# Changing a minibinder against ribosome-binding factor A

Target, ribosome-binding factor A from a Saprospiraceae bacterium: MESKRQKQTAEVIRRHFGNVLLDQGSYIYGEAFVTITKVQVTPDISLAKIYLSVFNTNDKEGVVEKIRENVSSLKRNLGHRIRKHVRRIPQISFYNDDTLDEMYRLNQLFDKLYDQDQMGQEE

Starting design, a 63-residue minibinder: SEEEIEELIDRIDVLQDIKYLAIQKVRSSGSPDEELIKLIKFLIKKIAELKVALQEERKKANQ

The two are predicted to dock like this:
Amino acid sequence: MESKRQKQTAEVIRRHFGNVLLDQGSYIYGEAFVTITKVQVTPDISLAKIYLSVFNTNDKEGVVEKIRENVSSLKRNLGHRIRKHVRRIPQISFYNDDTLDEMYRLNQLFDKLYDQDQMGQEE
Amino acid sequence: SEEEIEELIDRIDVLQDIKYLAIQKVRSSGSPDEELIKLIKFLIKKIAELKVALQEERKKANQ
Repeated sequence: MESKRQKQTAEVIRRHFGNVLLDQGSYIYGEAFVTITKVQVTPDISLAKIYLSVFNTNDKEGVVEKIRENVSSLKRNLGHRIRKHVRRIPQISFYNDDTLDEMYRLNQLFDKLYDQDQMGQEE
Repeated sequence: SEEEIEELIDRIDVLQDIKYLAIQKVRSSGSPDEELIKLIKFLIKKIAELKVALQEERKKANQ
């Protein structure tokens, strides 16, 4: 069970890190769109695990690795945005989370099949 | 259950943030990104579905 402090810290990080990526992301990974689905913070608030959702690329692991390579710059930007909300800035680790993209891709496939079925029936 | 209600609220909030960020990325680009626009439309639909599910779960909790 997460403490109130863990949940609040995770929420602050999730909200603000999305904007960090919107601001800096194109310089790191180009035209891919990266956002955050979940943040988990350790009980002692020393580490934040950031789960990334990556869109518009065929190389999701490459994008995540580029983000990891830039963690110091990204953490610095995050720190400037959240310093007044948290006592200290935790260390940051990144993980790929394909769940949303998989749901999106599956929905696009179903929409394509539905449109084909409707066109075949509307004669 | 109250756990399912909180999970739905959290999922809705997360998807709304992703939608906002996607919209901002489209606005900052010089031309429309068709894949990003399709993602935004999907998020609108999914958020609406989750809001209906949340409303139904709240009705069960009040019964």

The target's site spans a helix bearing Glu11, Arg14, Arg15, Leu22 and Asp23, strands bearing Phe33, Thr35, Thr37 and Phe55, and a helical stretch from Leu100 to Asp111. The binder meets it with helices 1 and 2.

All structures and binding outcomes here are computed, and none has been tested experimentally. Each mutant is made from the best design so far and compared with it.

## p.Ala22Pro

Q: How does proline at binder position 22, in helix 1, affect the design?

A: It is predicted to be very harmful, and Ala22 stays. The alanine rests against the target's Phe33, whereas the mutant cannot be docked reliably. Proline's ring may crowd this spot, and its missing backbone NH may also disturb the helix.

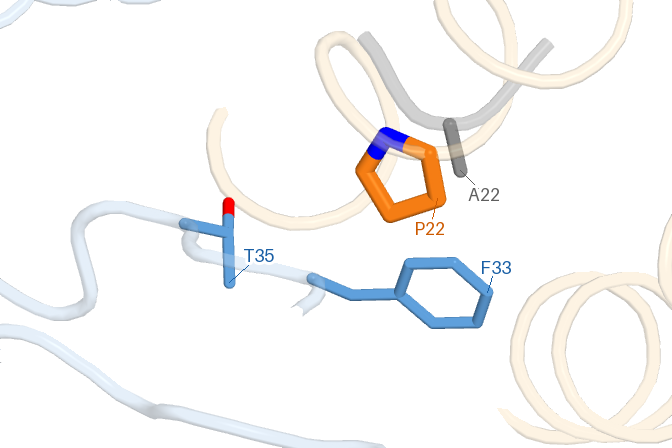
p.Ala22Pro beside target Phe33 and Thr35, with the old side chain gray, the new one orange and target residues blue. In every panel, a dashed line is a polar contact in that particular model; the discussion ignores those that don't recur across predictions.

## p.Asp13Ser and p.Gln55Glu

Q: What follows from pairing these changes in helices 1 and 2?

A: The mutant is a better predicted binder, and both changes are carried forward. Binder Asp13 forms salt bridges with target Arg14 and Arg15 but lies near the like-charged Glu11. Serine trades these for a hydrogen bond to Arg15, perhaps easing repulsion. Binder position 55 has no lasting target contact before or after. Neither change is tested alone, so the credit cannot be assigned.

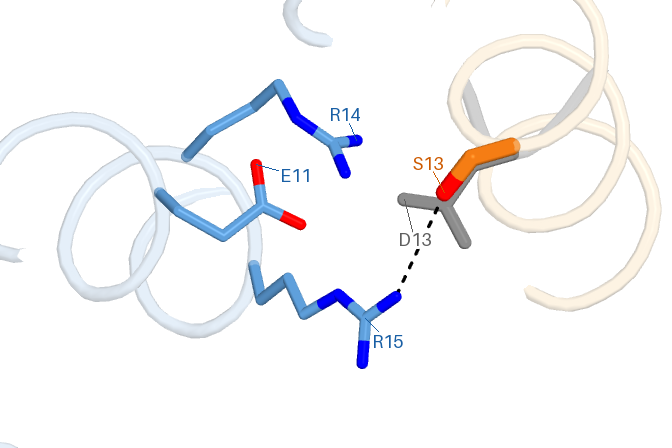
p.Asp13Ser with target Glu11, Arg14 and Arg15.

## p.Leu15Ala

Q: What happens when the binder's Leu15, in helix 1, becomes alanine?

A: The change is expected to reduce affinity and is dropped. Leucine lies against the target's Leu100, while alanine makes no lasting contact. A methyl group is probably too short to reach this hydrophobic partner.

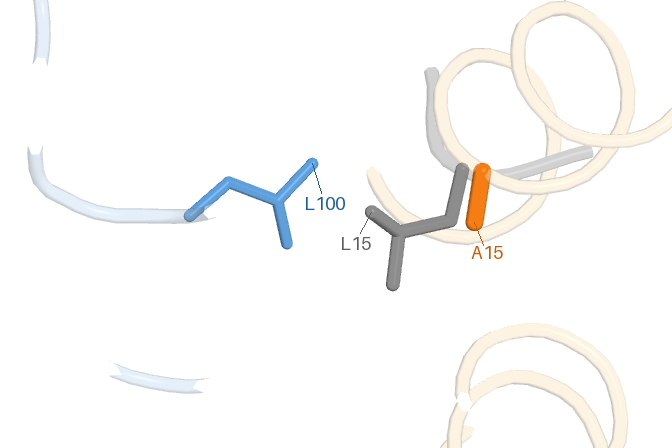
p.Leu15Ala with target Leu100.

## p.Leu39Ile

Q: How does isoleucine compare with leucine at binder position 39, in helix 2?

A: The mutant ranks about the same, so Leu39 stays. Isoleucine still meets target Phe55 and Tyr104 but loses Phe33. Target Leu100 gains contact with binder Phe42 while losing Ile18 and Leu43, and binder Lys45 gains a salt bridge to target Asp111. These shifts may cancel out.

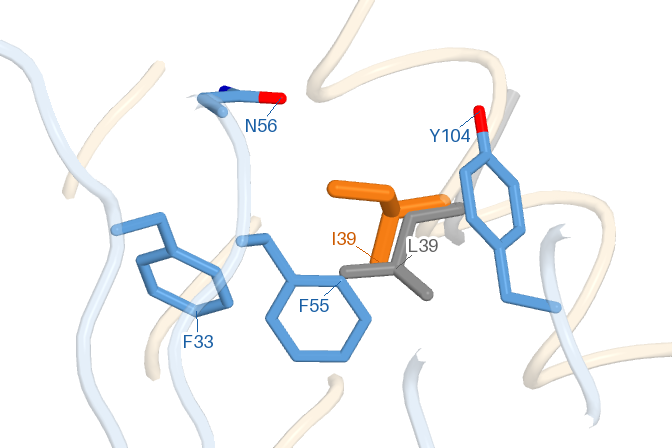
p.Leu39Ile among target Phe33, Phe55, Asn56 and Tyr104.

## p.Gln24Tyr and p.Leu36Lys

Q: How does the binder fare with tyrosine in helix 1 and lysine in helix 2?

A: It scores far below the best design so far, and neither change is kept. Binder Gln24 normally touches target Leu22, and binder Leu36 touches Phe33. The mutant yields no trustworthy complex. Burying lysine's charge could be costly, as could fitting tyrosine's bulk, but the two effects cannot be separated.

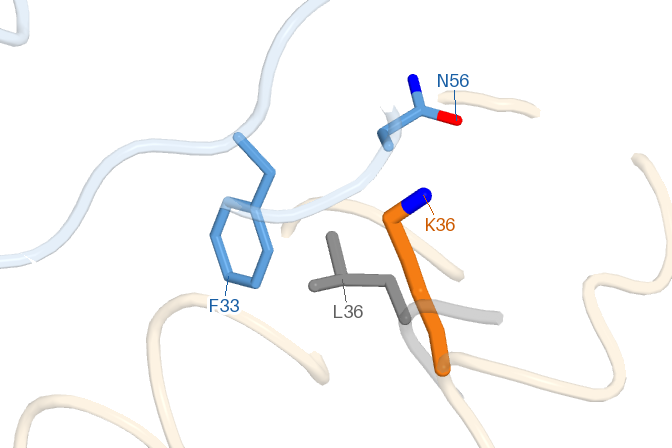
p.Leu36Lys near target Phe33 and Asn56.

## p.Leu21Tyr

Q: What does an aromatic ring do at binder position 21, in helix 1?

A: It is predicted to be harmless but no help, and Leu21 remains. Leucine nestles among target Gly18, Asn19, Leu22, Phe33 and Thr35. Tyrosine loses Asn19 and Thr35, keeps the rest, and hydrogen-bonds to the backbone of target Arg15. The new bond may offset the lost packing.

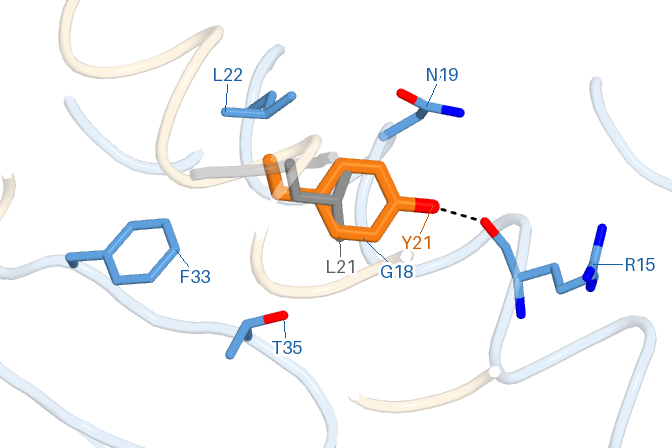
p.Leu21Tyr with target Arg15, Gly18, Asn19, Leu22, Phe33 and Thr35.

## p.Ser28Arg

Q: What is the effect of arginine at binder position 28, in helix 1?

A: It is expected to enhance affinity and joins the best design so far. Serine has no lasting target contact, but arginine lies along the target's Leu22 and forms a salt bridge with Asp23. Its long stem and positive tip seem well matched to a hydrophobic residue beside an acid.

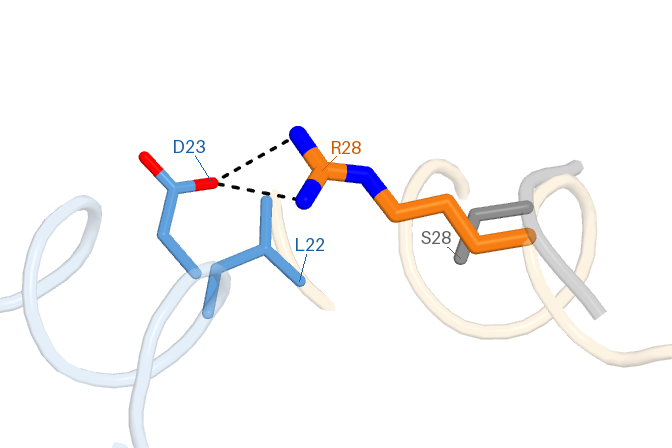
p.Ser28Arg with target Leu22 and Asp23.

## p.Ala22Val

Q: How does valine fare at binder position 22?

A: This mutant is a poorer predicted binder, so alanine stays. Valine still touches target Phe33, but binder Leu39 loses its contact with that ring. The branched side chain probably takes up room needed for close packing.

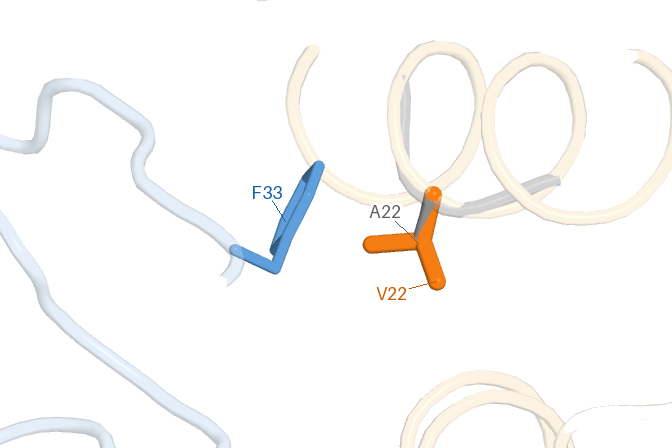
p.Ala22Val with target Phe33.

## p.Leu39Tyr

Q: What comes of placing tyrosine at binder position 39?

A: The change is predicted to be helpful and is carried forward. Tyrosine keeps leucine's contacts with target Phe33, Phe55 and Tyr104 and also reaches Leu100. Binder Leu36 now meets target Phe55, and binder Phe42 meets Leu100. The larger ring plausibly fills this aromatic patch more fully than leucine or isoleucine.

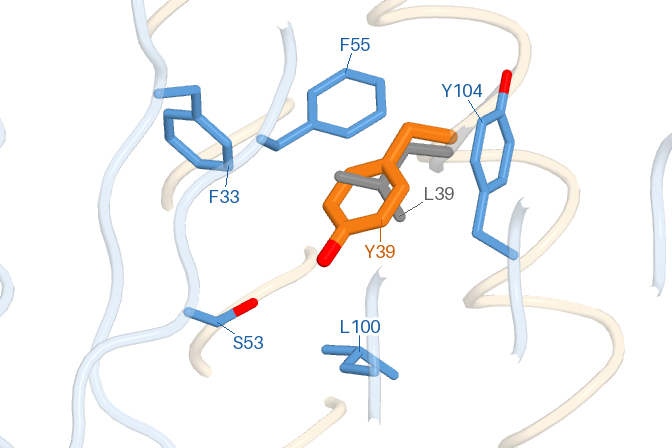
p.Leu39Tyr among target Phe33, Ser53, Phe55, Leu100 and Tyr104.

## p.Ala22Glu

Q: What happens with an acidic side chain at binder position 22?

A: The mutant ranks far worse and is discarded. Alanine's contact with target Phe33 gives way to an uncertain binding arrangement. Glutamate would probably force both bulk and charge into a tight, nonpolar space.

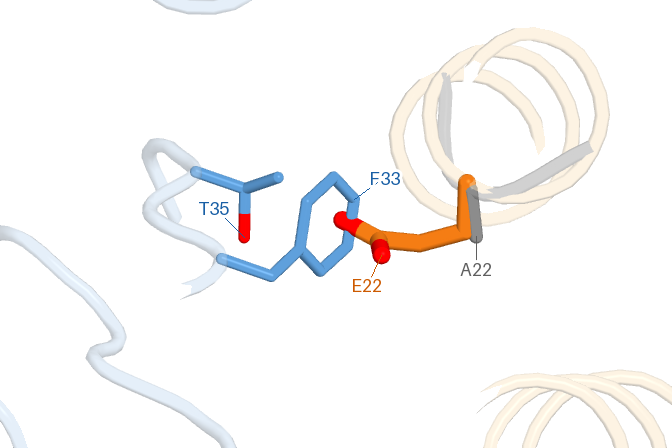
p.Ala22Glu overlaid on the earlier design's pose, with target Phe33 and Thr35.

## p.Lys46Tyr

Q: How does the design respond to tyrosine at binder position 46, in helix 2?

A: Predicted affinity is essentially unchanged, and Lys46 is retained. Lysine only grazes the target's Met103, while tyrosine settles against Met103 and Leu100. The contacts do not explain why this added packing brings no gain.

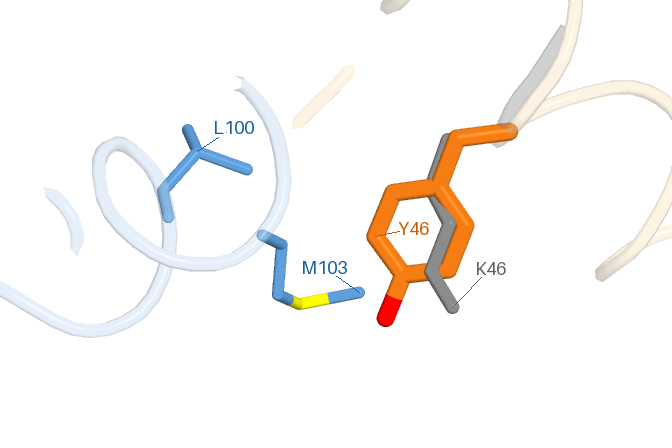
p.Lys46Tyr with target Leu100 and Met103.

## p.Leu15Val and p.Ile18Tyr

Q: What results from combining these changes in helix 1?

A: The pair is expected to reduce affinity sharply, and both are dropped. Binder Leu15 ordinarily contacts target Leu100, and binder Ile18 contacts Thr35. The mutant has no dependable placement. Valine may fall short or tyrosine may be too large, but neither is tested alone.

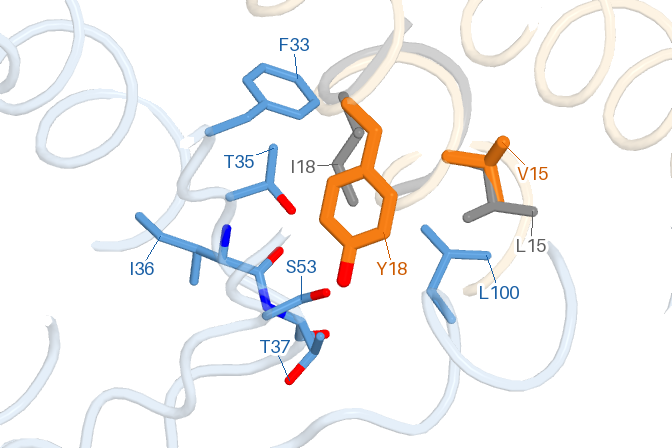
p.Leu15Val and p.Ile18Tyr with target Phe33, Thr35, Ile36, Thr37, Ser53 and Leu100.

## p.Asp10Glu

Q: What does lengthening the acid at binder position 10, in helix 1, do?

A: The mutant scores level with the best design so far, and Asp10 stays. Aspartate sits near the target's like-charged Glu11, whereas glutamate makes no lasting contact. This suggests that the repulsion at this position costs little.

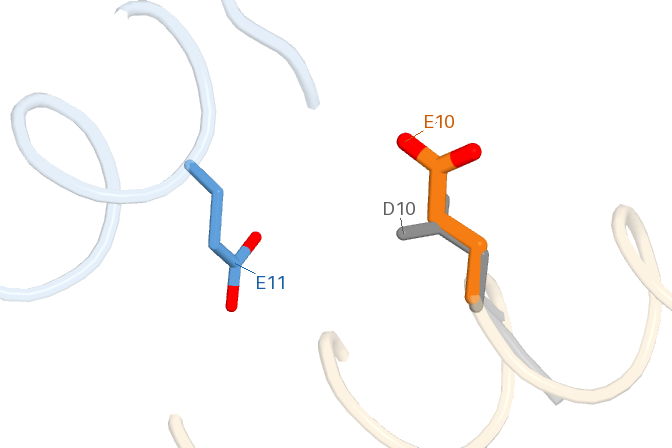
p.Asp10Glu with target Glu11.

## p.Phe42Tyr

Q: What is the effect of adding a hydroxyl to the binder's Phe42, in helix 2?

A: It is predicted to be neutral and is not adopted. The ring still meets target Met103, Tyr104 and Asn107 but loses Leu100. Binder Lys38 also loses target Tyr104, while binder Ser13 gains a hydrogen bond to Arg14. Either ring appears to cover the patch adequately.

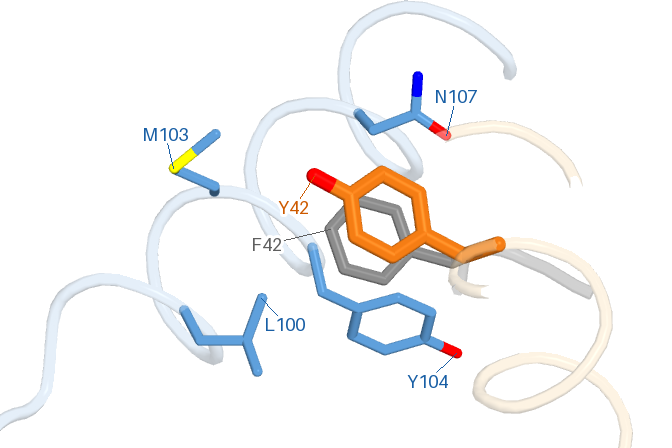
p.Phe42Tyr with target Leu100, Met103, Tyr104 and Asn107.

## p.Leu15Glu

Q: How does glutamate fare at binder position 15?

A: It makes a much poorer predicted binder, so Leu15 is kept. Leucine contacts target Leu100, but with glutamate the model finds no convincing complex. Alanine merely removes hydrophobic contact, whereas glutamate probably adds the cost of burying a charge.

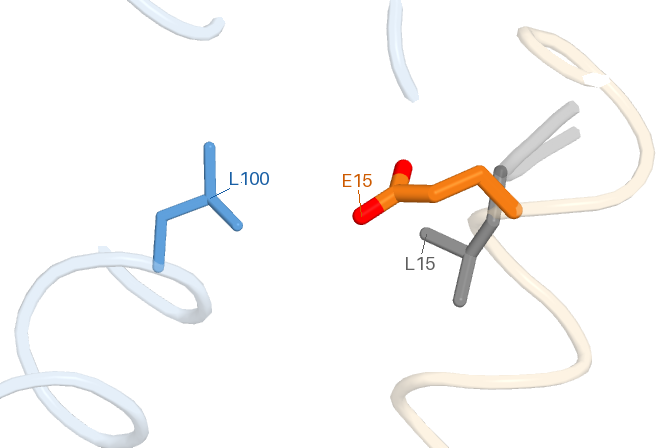
p.Leu15Glu with target Leu100.

## p.Ala22Gly

Q: What happens when binder position 22 has no side chain?

A: The mutant ranks about level, and Ala22 remains. Glycine only brushes target Phe33, and binder Ser13 gains a hydrogen bond to target Arg14. Set beside proline, valine and glutamate, this suggests that smallness matters more here than alanine's own contact.

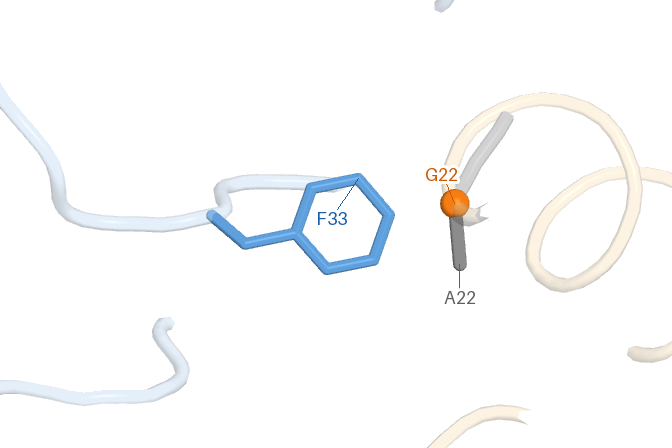
p.Ala22Gly with target Phe33.

## The resulting design

The best design overall carries p.Asp13Ser, p.Ser28Arg, p.Leu39Tyr and p.Gln55Glu. It ranks far better than the start, and its interface is predicted with confidence.

Final sequence: SEEEIEELIDRISVLQDIKYLAIQKVRRSGSPDEELIKYIKFLIKKIAELKVALEEERKKANQ

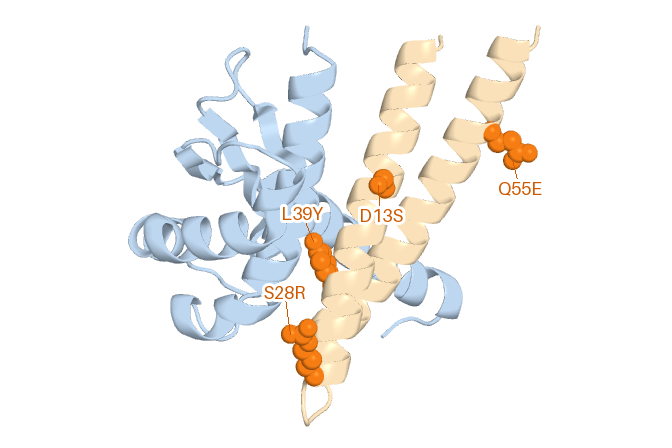
The whole final complex, with the target pale blue, the binder pale orange and side chains that differ from the start as orange spheres.

## What this target wants from a binder

The predictions favor hydrophobic coverage of target Phe33, Phe55, Leu100 and Tyr104. In the binder, that means tyrosine at 39, leucine at 15, and phenylalanine or tyrosine at 42. Position 21 accepts leucine or tyrosine, while 22 needs alanine or glycine. Binder Ile18, Leu36 and Leu43 add packing, though none is tested alone.

Around this core, the models favor binder Arg28 reaching target Leu22 and Asp23. They also retain untested salt bridges from binder Asp17 to target Arg14 and Arg15, and from binder Lys45 to target Asp111. Binder Ser13 and Glu55 are supported only as a pair.

The predictions argue against proline, valine or glutamate at binder position 22, alanine or glutamate at 15, and the pairings of Tyr24 with Lys36 and Val15 with Tyr18. Extra contact alone, as with binder Tyr46, need not improve predicted affinity.